# A nanobody against acylphosphatase, one side chain at a time

How does a binder hold on to a surface that is both greasy and positively charged? That was the problem posed by this site on acylphosphatase, where aromatic rings and aliphatic side chains lay among arginines. Covering nonpolar groups is usually rewarding, but taking water away from a charge is costly unless a partner replaces it.

The target sequence was: MCRAHVTVRGRVQGVAFRYFTKEKANSLGVKGWVRNLPDGRVECELEGRVDAVKSLIDFLREGPRLAKVTGLDVEWLEYSGRYNDFRIVF

The starting nanobody was: EVQLVESGGGLVQAGGSLRLFCAASGFTLNYDAMAWLRQAPGKRREWVALILIAGETAYADSVKDRFTISRDNAKNTVSLQMNSLKPEDTAIYFCARLRNDLIILWGQGTQVTVSS

Predicted structure:
């Protein structure tokens, strides 16, 4: 079990990015949240099995079909156990 | 009352074509992203096609180059043209309205059955 704080740069807002992030997280059993930042980035926190969180990060690096991801930063954190689902937050 | 109503489903032979329609009432659909999703027996509901407010479209890999989503703002409808249908396309097809990347409205769905 692990936790990651991730920020995503590029054309990542207005392209259903948060929708596809939530769908992929649910399919992998990853918990946490995703949101749009005012500066145009997407920010998320991902918590679950290490292989599942890594798979979700790989999905984010590629980006959903209408997105163009130009960069992605990951900060690895300790498992918190605080999340029981994956949500889009505002 | 705000609703989405799907139509155009039916039974079709493999290799055939079908066109689904989604009529919106109680709102103007050109201010939202719209999607088609489907659910096969015993499987999770999966997205099929997406059309953004600006008209850009995206498709699931399993239907790319066979399905086309389009929007008719004058008729307040979204459609899904399905060509080269396969038995694995058999599902209930749902139209959905998205706002802020969340589905905020579903239709009741229309059944598509593709026989081999």
């Amino acid at each position: 079990m692990c936790r990651a704080h991730v920020t995503v740069r590029g054309r990542v807002q207005g392209v259903a990015f948060r929708y596809f992030t939530k769908e992929k997280a649910n399919s992998l059993g990853v918990k946490g949240w995703v949101r749009n930042l005012p500066d145009g980035r997407v920010e998320c926190e991902l918590e679950g099995r290490v292989d599942a969180v890594k798979s979700l990060i790989d999905f984010l690096r590629e980006g959903p079909r209408l997105a163009k991801v130009t960069g992605l930063d990951v900060e690895w954190l300790e498992y918190s156990g605080r999340y029981n689902d994956f949500r889009i937050v505002f | 009352e705000v609703q989405l109503v799907e139509s155009g489903g039916g039974l079709v032979q493999a290799g055939g074509s079908l066109r689904l329609f989604c009529a919106a009432s109680g709102f103007t659909l050109n201010y939202d992203a719209m999607a088609w999703l489907r659910q096969a027996p015993g499987k999770r509901r999966e997205w099929v096609a997406l059309i953004l407010i600006a008209g850009e479209t995206a498709y699931a890999d399993s239907v790319k180059d066979r399905f086309t989503i389009s929007r008719d703002n004058a008729k307040n409808t979204v459609s899904l043209q399905m060509n080269s249908l396969k038995p694995e396309d058999t599902a209930i097809y749902f139209c959905a309205r998205l706002r802020n990347d969340l589905i905020i409205l579903w239709g009741q769905g229309t059944q598509v059955t593709v026989s081999s």

Both chains are numbered sequentially, without an antibody numbering scheme. Nothing here was measured in a laboratory: every structure and every effect on binding was a computational prediction.

At the start, the binder's CDR2 faced the target's R11, F20, R65 and L66, while CDR3 met the helix carrying R18 and Y19, along with I88 and F90. From the binder's framework, W47 lay against target Y19 and F20, and D61 paired with R65. Each trial was built on the best design so far.

## Trial 1: L52→V

The L52→V variant was set against the starting design, and its predicted binding was about the same. In CDR2, leucine had rested against target L66, and valine did too. A shorter hydrocarbon apparently sufficed, but the mutation was not kept.

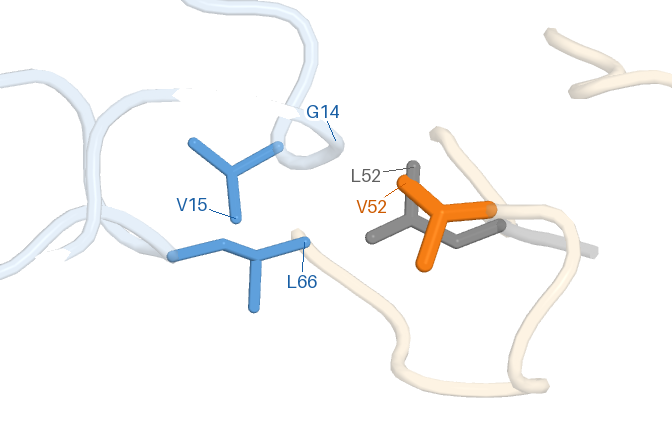
L52→V near target G14, V15 and L66, with the old side chain gray, the new one orange and the target's residues blue. These views use one predicted model apiece and draw its polar contacts as dashes; the discussion ignores those that don't recur across predictions.

## Trial 2: N100→V/D101→E

Predicted binding after N100→V/D101→E deteriorated sharply. In CDR3, N100 had leaned on target F90. D101 had nestled against target A16, R18 and Y19, hydrogen-bonding to the backbone of F17 and R18 and forming a salt bridge with R18. The variant had no dependable binding pose. Glutamate kept the charge but may have overreached, although the valine could also have been responsible.

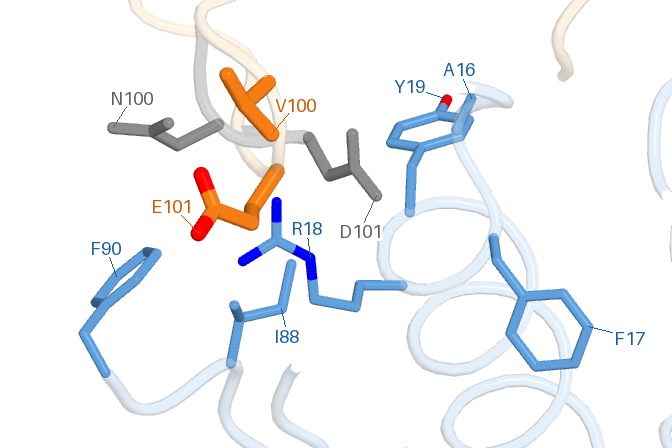
N100→V/D101→E overlaid on the earlier pose, with target A16, F17, R18, Y19, I88 and F90.

## Trial 3: T57→S/N100→P

Seemingly, the T57→S/N100→P variant's modelled affinity was far lower than that of the best design so far. T57 in CDR2 had only grazed target L66, while N100 lay against F90. The new complex could not be placed reliably. Proline restricts the backbone and might have distorted CDR3 just ahead of D101.

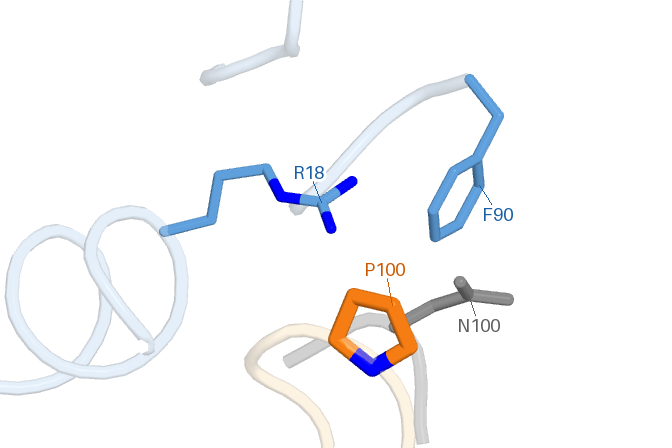
N100→P overlaid on the earlier pose, with target R18 and F90.

## Trial 4: D101→Y

Set against the best design so far, D101→Y was predicted to bind far more weakly. This mutation alone left the binding pose uncertain. A compact carboxylate, suited to both the backbone NH groups and the positive charge around target R18, had become a bulky neutral ring. Lost charge, added size or both could explain the result.

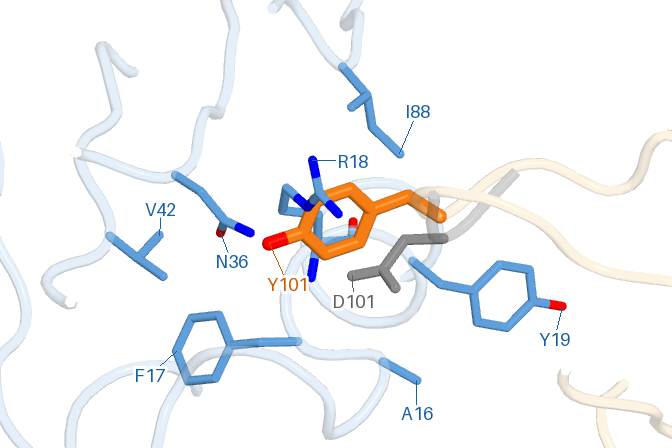
D101→Y overlaid on the earlier pose, with target A16, F17, R18, Y19 and their neighbours.

## Trial 5: L50→F/Y59→R/D101→N

Computed binding after L50→F/Y59→R/D101→N fell steeply, and no convincing pose emerged. In CDR2, L50 had touched target F20, and Y59 had made a backbone hydrogen bond with R65. Phenylalanine added bulk, arginine brought a positive charge near R65, and asparagine kept aspartate's shape without the charge that paired with R18. Any of these could have hurt.

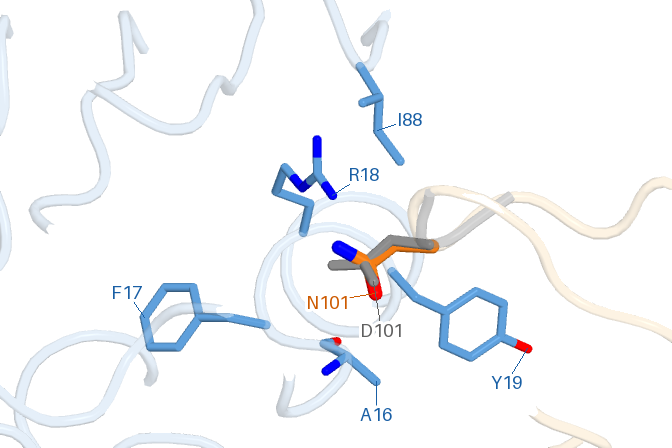
D101→N overlaid on the earlier pose, with target A16, F17, R18, Y19 and I88.

## Trial 6: D101→T/I103→L

The expected affinity of the D101→T/I103→L variant was much lower. I103 in CDR3 had sat against target Y19, but the variant's contacts could not be assigned with confidence. Leucine preserved hydrocarbon character, whereas threonine could not form a salt bridge with R18, making it the likelier cause.

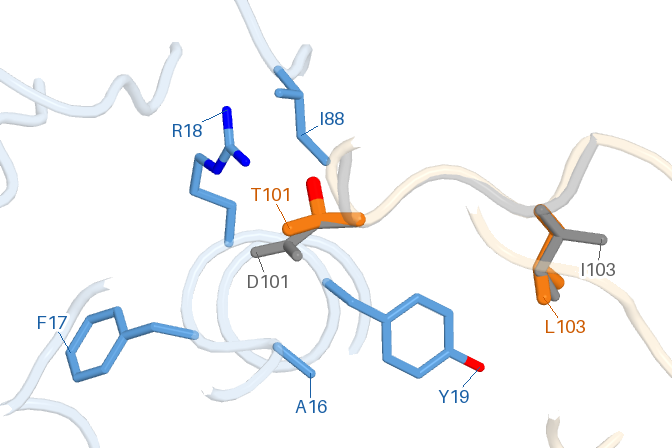
D101→T/I103→L overlaid on the earlier pose, with target A16, F17, R18, Y19 and I88.

## Trial 7: T57→S

Compared with the best design so far, T57→S was indistinguishable in predicted binding and was not adopted. Serine brushed target L66 as lightly as threonine had, so the missing methyl seemed unimportant. That pointed to the proline as the probable trouble in trial 3.

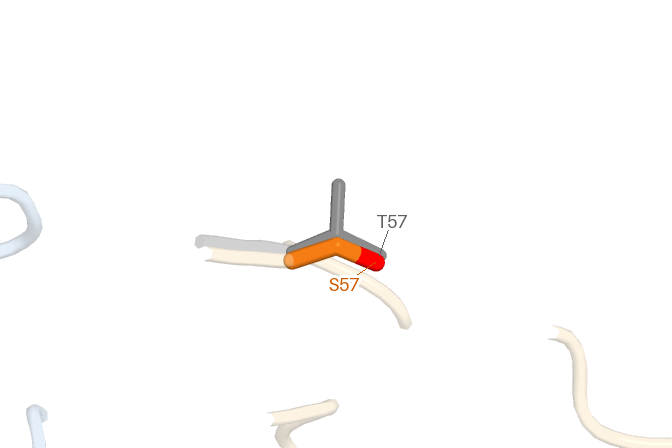
T57→S, with no target residue close enough to be drawn.

## Trial 8: L52→Q

Modelled binding after L52→Q deteriorated greatly. Leucine's contact with target L66 gave way to an unresolved pose. Since valine had been tolerated, the likely difficulty was polarity: an amide gives up water and gains no hydrogen bond from a hydrocarbon neighbour.

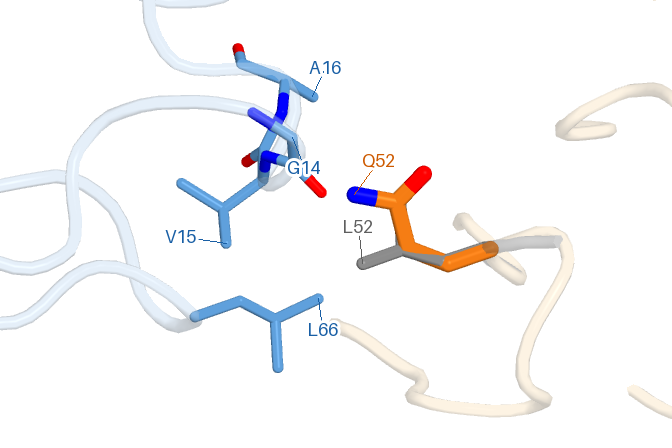
L52→Q overlaid on the earlier pose, with target G14, V15, A16 and L66.

## Trial 9: I103→L

The I103→L variant's predicted affinity was higher, and it became the best design so far. Both isomers lay against target Y19, so the contacts alone did not explain the gain. Moving the branch outward may have improved the fit to the ring. The result also strengthened the case against D101→T in trial 6.

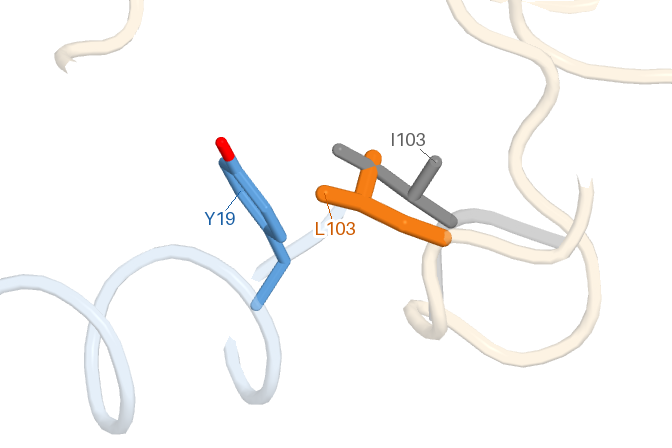
I103→L beside target Y19.

## Trial 10: L52→V/D101→A/L103→S

Against this new best design, L52→V/D101→A/L103→S was computed to bind far worse, with no trustworthy pose. Valine had been harmless alone, so suspicion fell on CDR3. Alanine removed the carboxylate that engaged target F17 and R18, and serine removed the nonpolar cover on Y19.

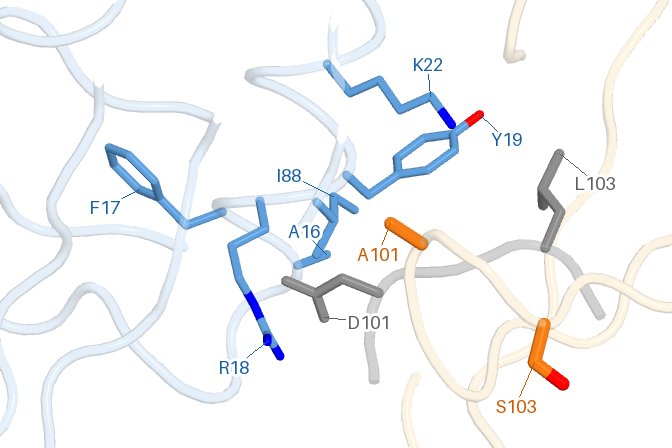
D101→A/L103→S overlaid on the earlier pose, with target A16, F17, R18, Y19, K22 and I88.

## Trial 11: L52→E/L98→V

Predicted binding after L52→E/L98→V dropped markedly. L52 had met target L66, and L98 in CDR3 had met Y19; afterwards the arrangement was uncertain. A charge beside L66 would plausibly suffer as glutamine had, though valine at 98 might also have fallen short of the ring.

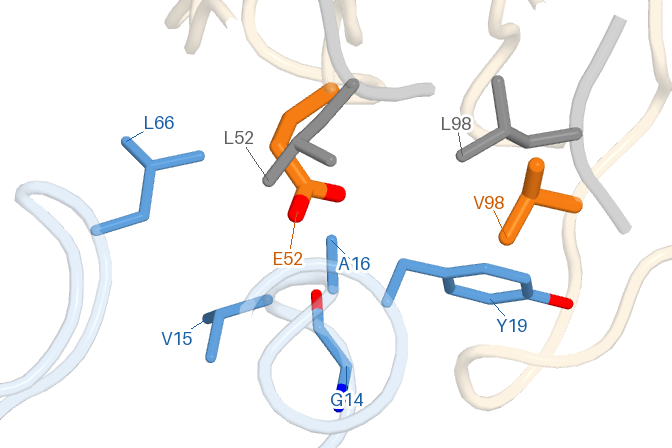
L52→E/L98→V with target G14, V15, A16, Y19 and L66.

## Trial 12: L50→D/L103→E

The modelled affinity of L50→D/L103→E was far lower, and no firm pose was found. The leucines had covered target F20 and Y19, respectively. Despite the site's arginines, these positions faced aromatic rings, where carboxylates probably lacked a compensating partner.

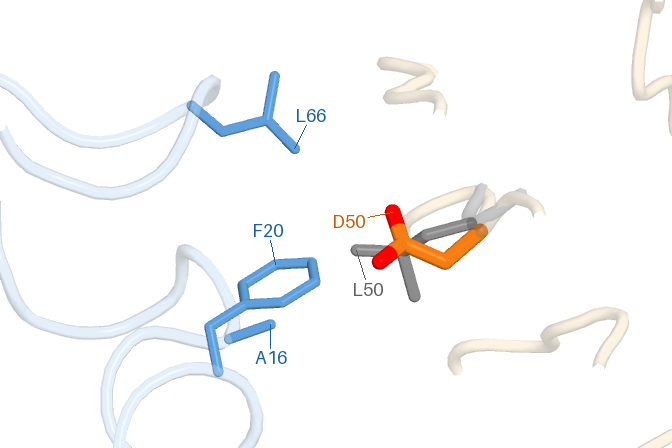
L50→D overlaid on the earlier pose, with target A16, F20 and L66.

## Trial 13: L52→V/A58→T/L98→M

Set against the best design so far, L52→V/A58→T/L98→M was superior in predicted binding, and all three mutations were carried forward. V52 stayed on target L66, and M98 stayed on Y19. In CDR2, A58 had touched both R65 and L66, whereas T58 touched only L66. The binder's K64 also came close to target R65, a potentially repulsive pairing.

Flexible methionine may have fitted the ring better, or threonine may have filled space beside L66. Valine had been neutral alone, and neither of the others was tested separately.

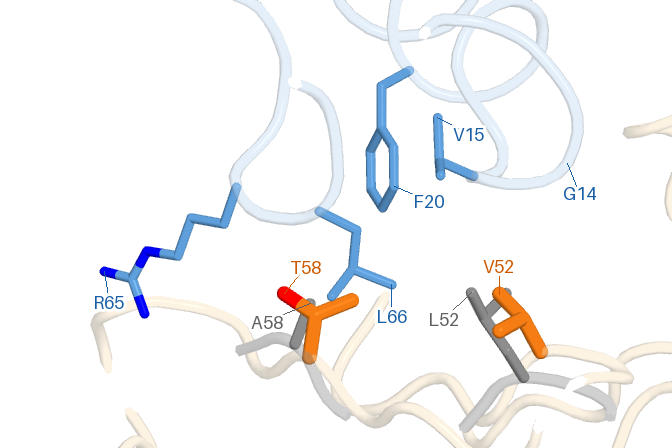
L52→V/A58→T with target G14, V15, F20, R65 and L66.

## Trial 14: V52→P

Computed binding after V52→P worsened severely. Valine had rested on target L66, but the proline variant had no clear placement. Nonpolar character was apparently not enough, perhaps because proline's ring disturbed the CDR2 backbone.

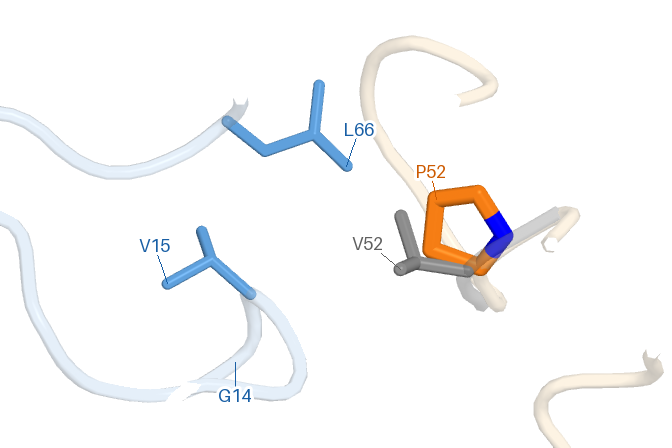
V52→P overlaid on the earlier pose, with target G14, V15 and L66.

## Trial 15: L29→V/Y59→D

The L29→V/Y59→D variant's expected affinity was higher, and it became the best design so far. Position 29 in CDR1 made no lasting target contact before or after. At 59, a backbone hydrogen bond with target R65 gave way to a salt bridge. That charge pair was the likelier source of the gain, though an indirect effect of V29 could not be excluded.

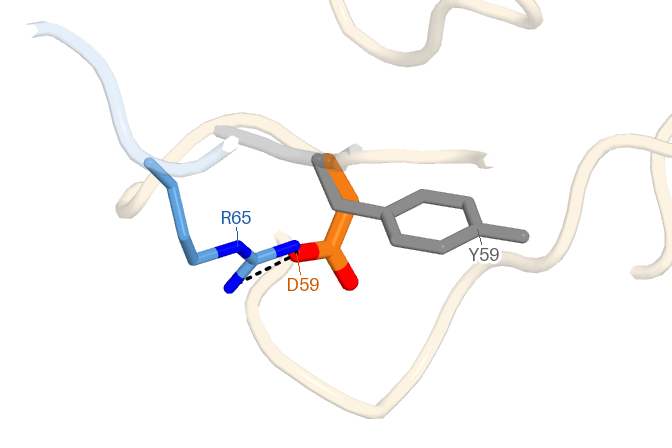
Y59→D beside target R65.

## Trial 16: L50→M/D59→Q/D101→Q

Compared with that design, L50→M/D59→Q/D101→Q was far inferior in modelled binding and lacked a credible pose. L50, by now resting on target A16, became a longer side chain. The glutamines removed the charges that paired with R65 and R18, which probably mattered more, although the effects were not separated.

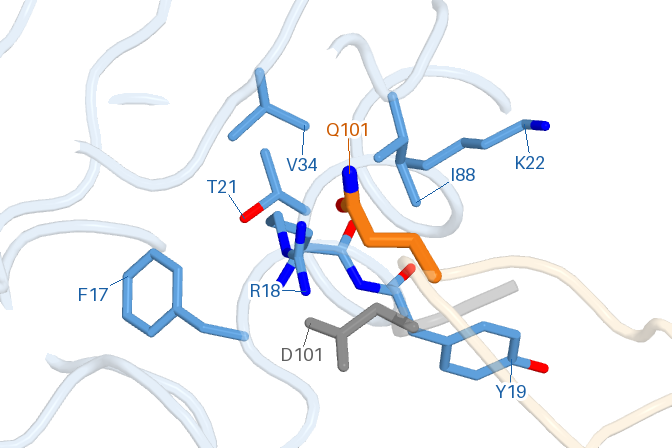
D101→Q overlaid on the earlier pose, with target F17, R18, Y19 and their neighbours.

## Trial 17: E56→Y/T57→D/D101→S

Predicted binding after E56→Y/T57→D/D101→S declined heavily, leaving the pose in doubt. E56 in CDR2 had formed a salt bridge with target R11 while lying against L66. Tyrosine and serine gave up the charges facing R11 and R18, and an aspartate at the peripheral position 57 evidently did not compensate.

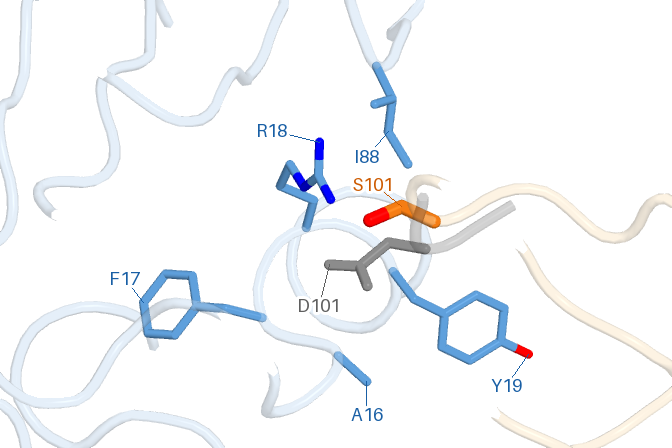
D101→S overlaid on the earlier pose, with target A16, F17, R18, Y19 and I88.

## Trial 18: N100→L/D101→E/L103→D

The computed affinity of N100→L/D101→E/L103→D was much lower, again without a reliable pose. Leucine might have suited target F90, where N100 had rested. However, glutamate lengthened the side chain facing R18, and aspartate put a charge where L103 had covered Y19. The individual costs remained unknown.

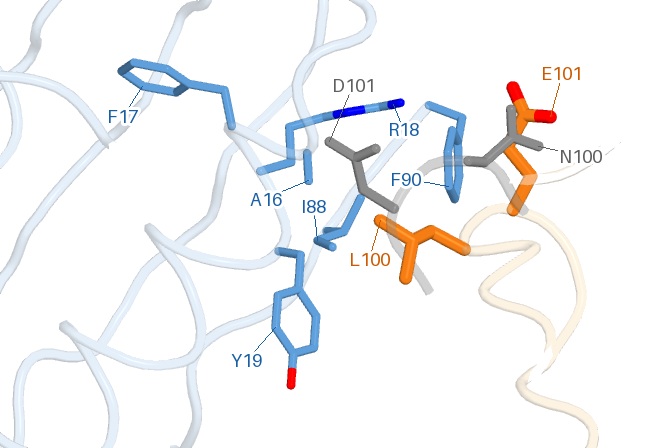
N100→L/D101→E overlaid on the earlier pose, with target A16, F17, R18, Y19, I88 and F90.

## What the target asked of a binder

The best design overall came from trial 15 and carried L29→V/L52→V/A58→T/Y59→D/L98→M/I103→L. It was predicted to bind far better than the start, with a confidently modelled interface.

Its sequence was: EVQLVESGGGLVQAGGSLRLFCAASGFTVNYDAMAWLRQAPGKRREWVALIVIAGETTDADSVKDRFTISRDNAKNTVSLQMNSLKPEDTAIYFCARMRNDLLILWGQGTQVTVSS

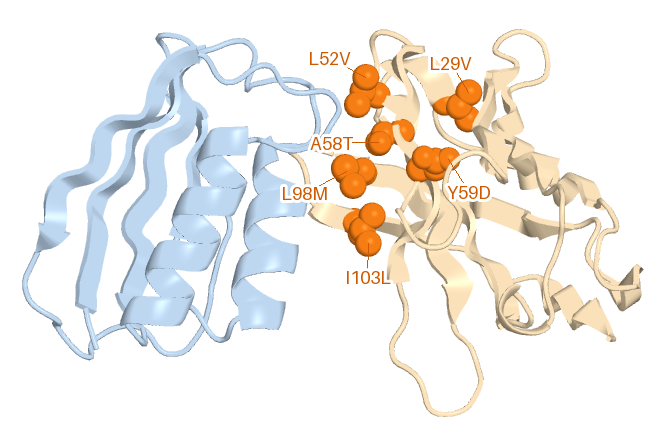
The final complex, with the target pale blue, the binder pale orange and side chains that differ from the start as orange spheres.

The predictions favored acidic side chains placed directly at the target's arginines: binder E56 at R11, D59 at R65 and D101 at R18. Aspartate at 101 also engaged the target backbone, and every variant replacing it fared far worse, although only tyrosine was tested alone.

Elsewhere they favored mostly nonpolar cover. Binder W47, M98 and L103 surrounded target Y19, with W47 also reaching F20. L50 met A16, V52 met V15 and L66, and T58 met L66. N100 and L102 lay against F90, with L102 also on I88, though W47 and L102 were never varied.

The predictions argued against replacing D101, putting polar groups or proline at 52 and, less directly, putting proline at 100 or acids at 50 and 103. What they favored was a negative charge facing each of those arginines, with well-fitted hydrophobic side chains in between.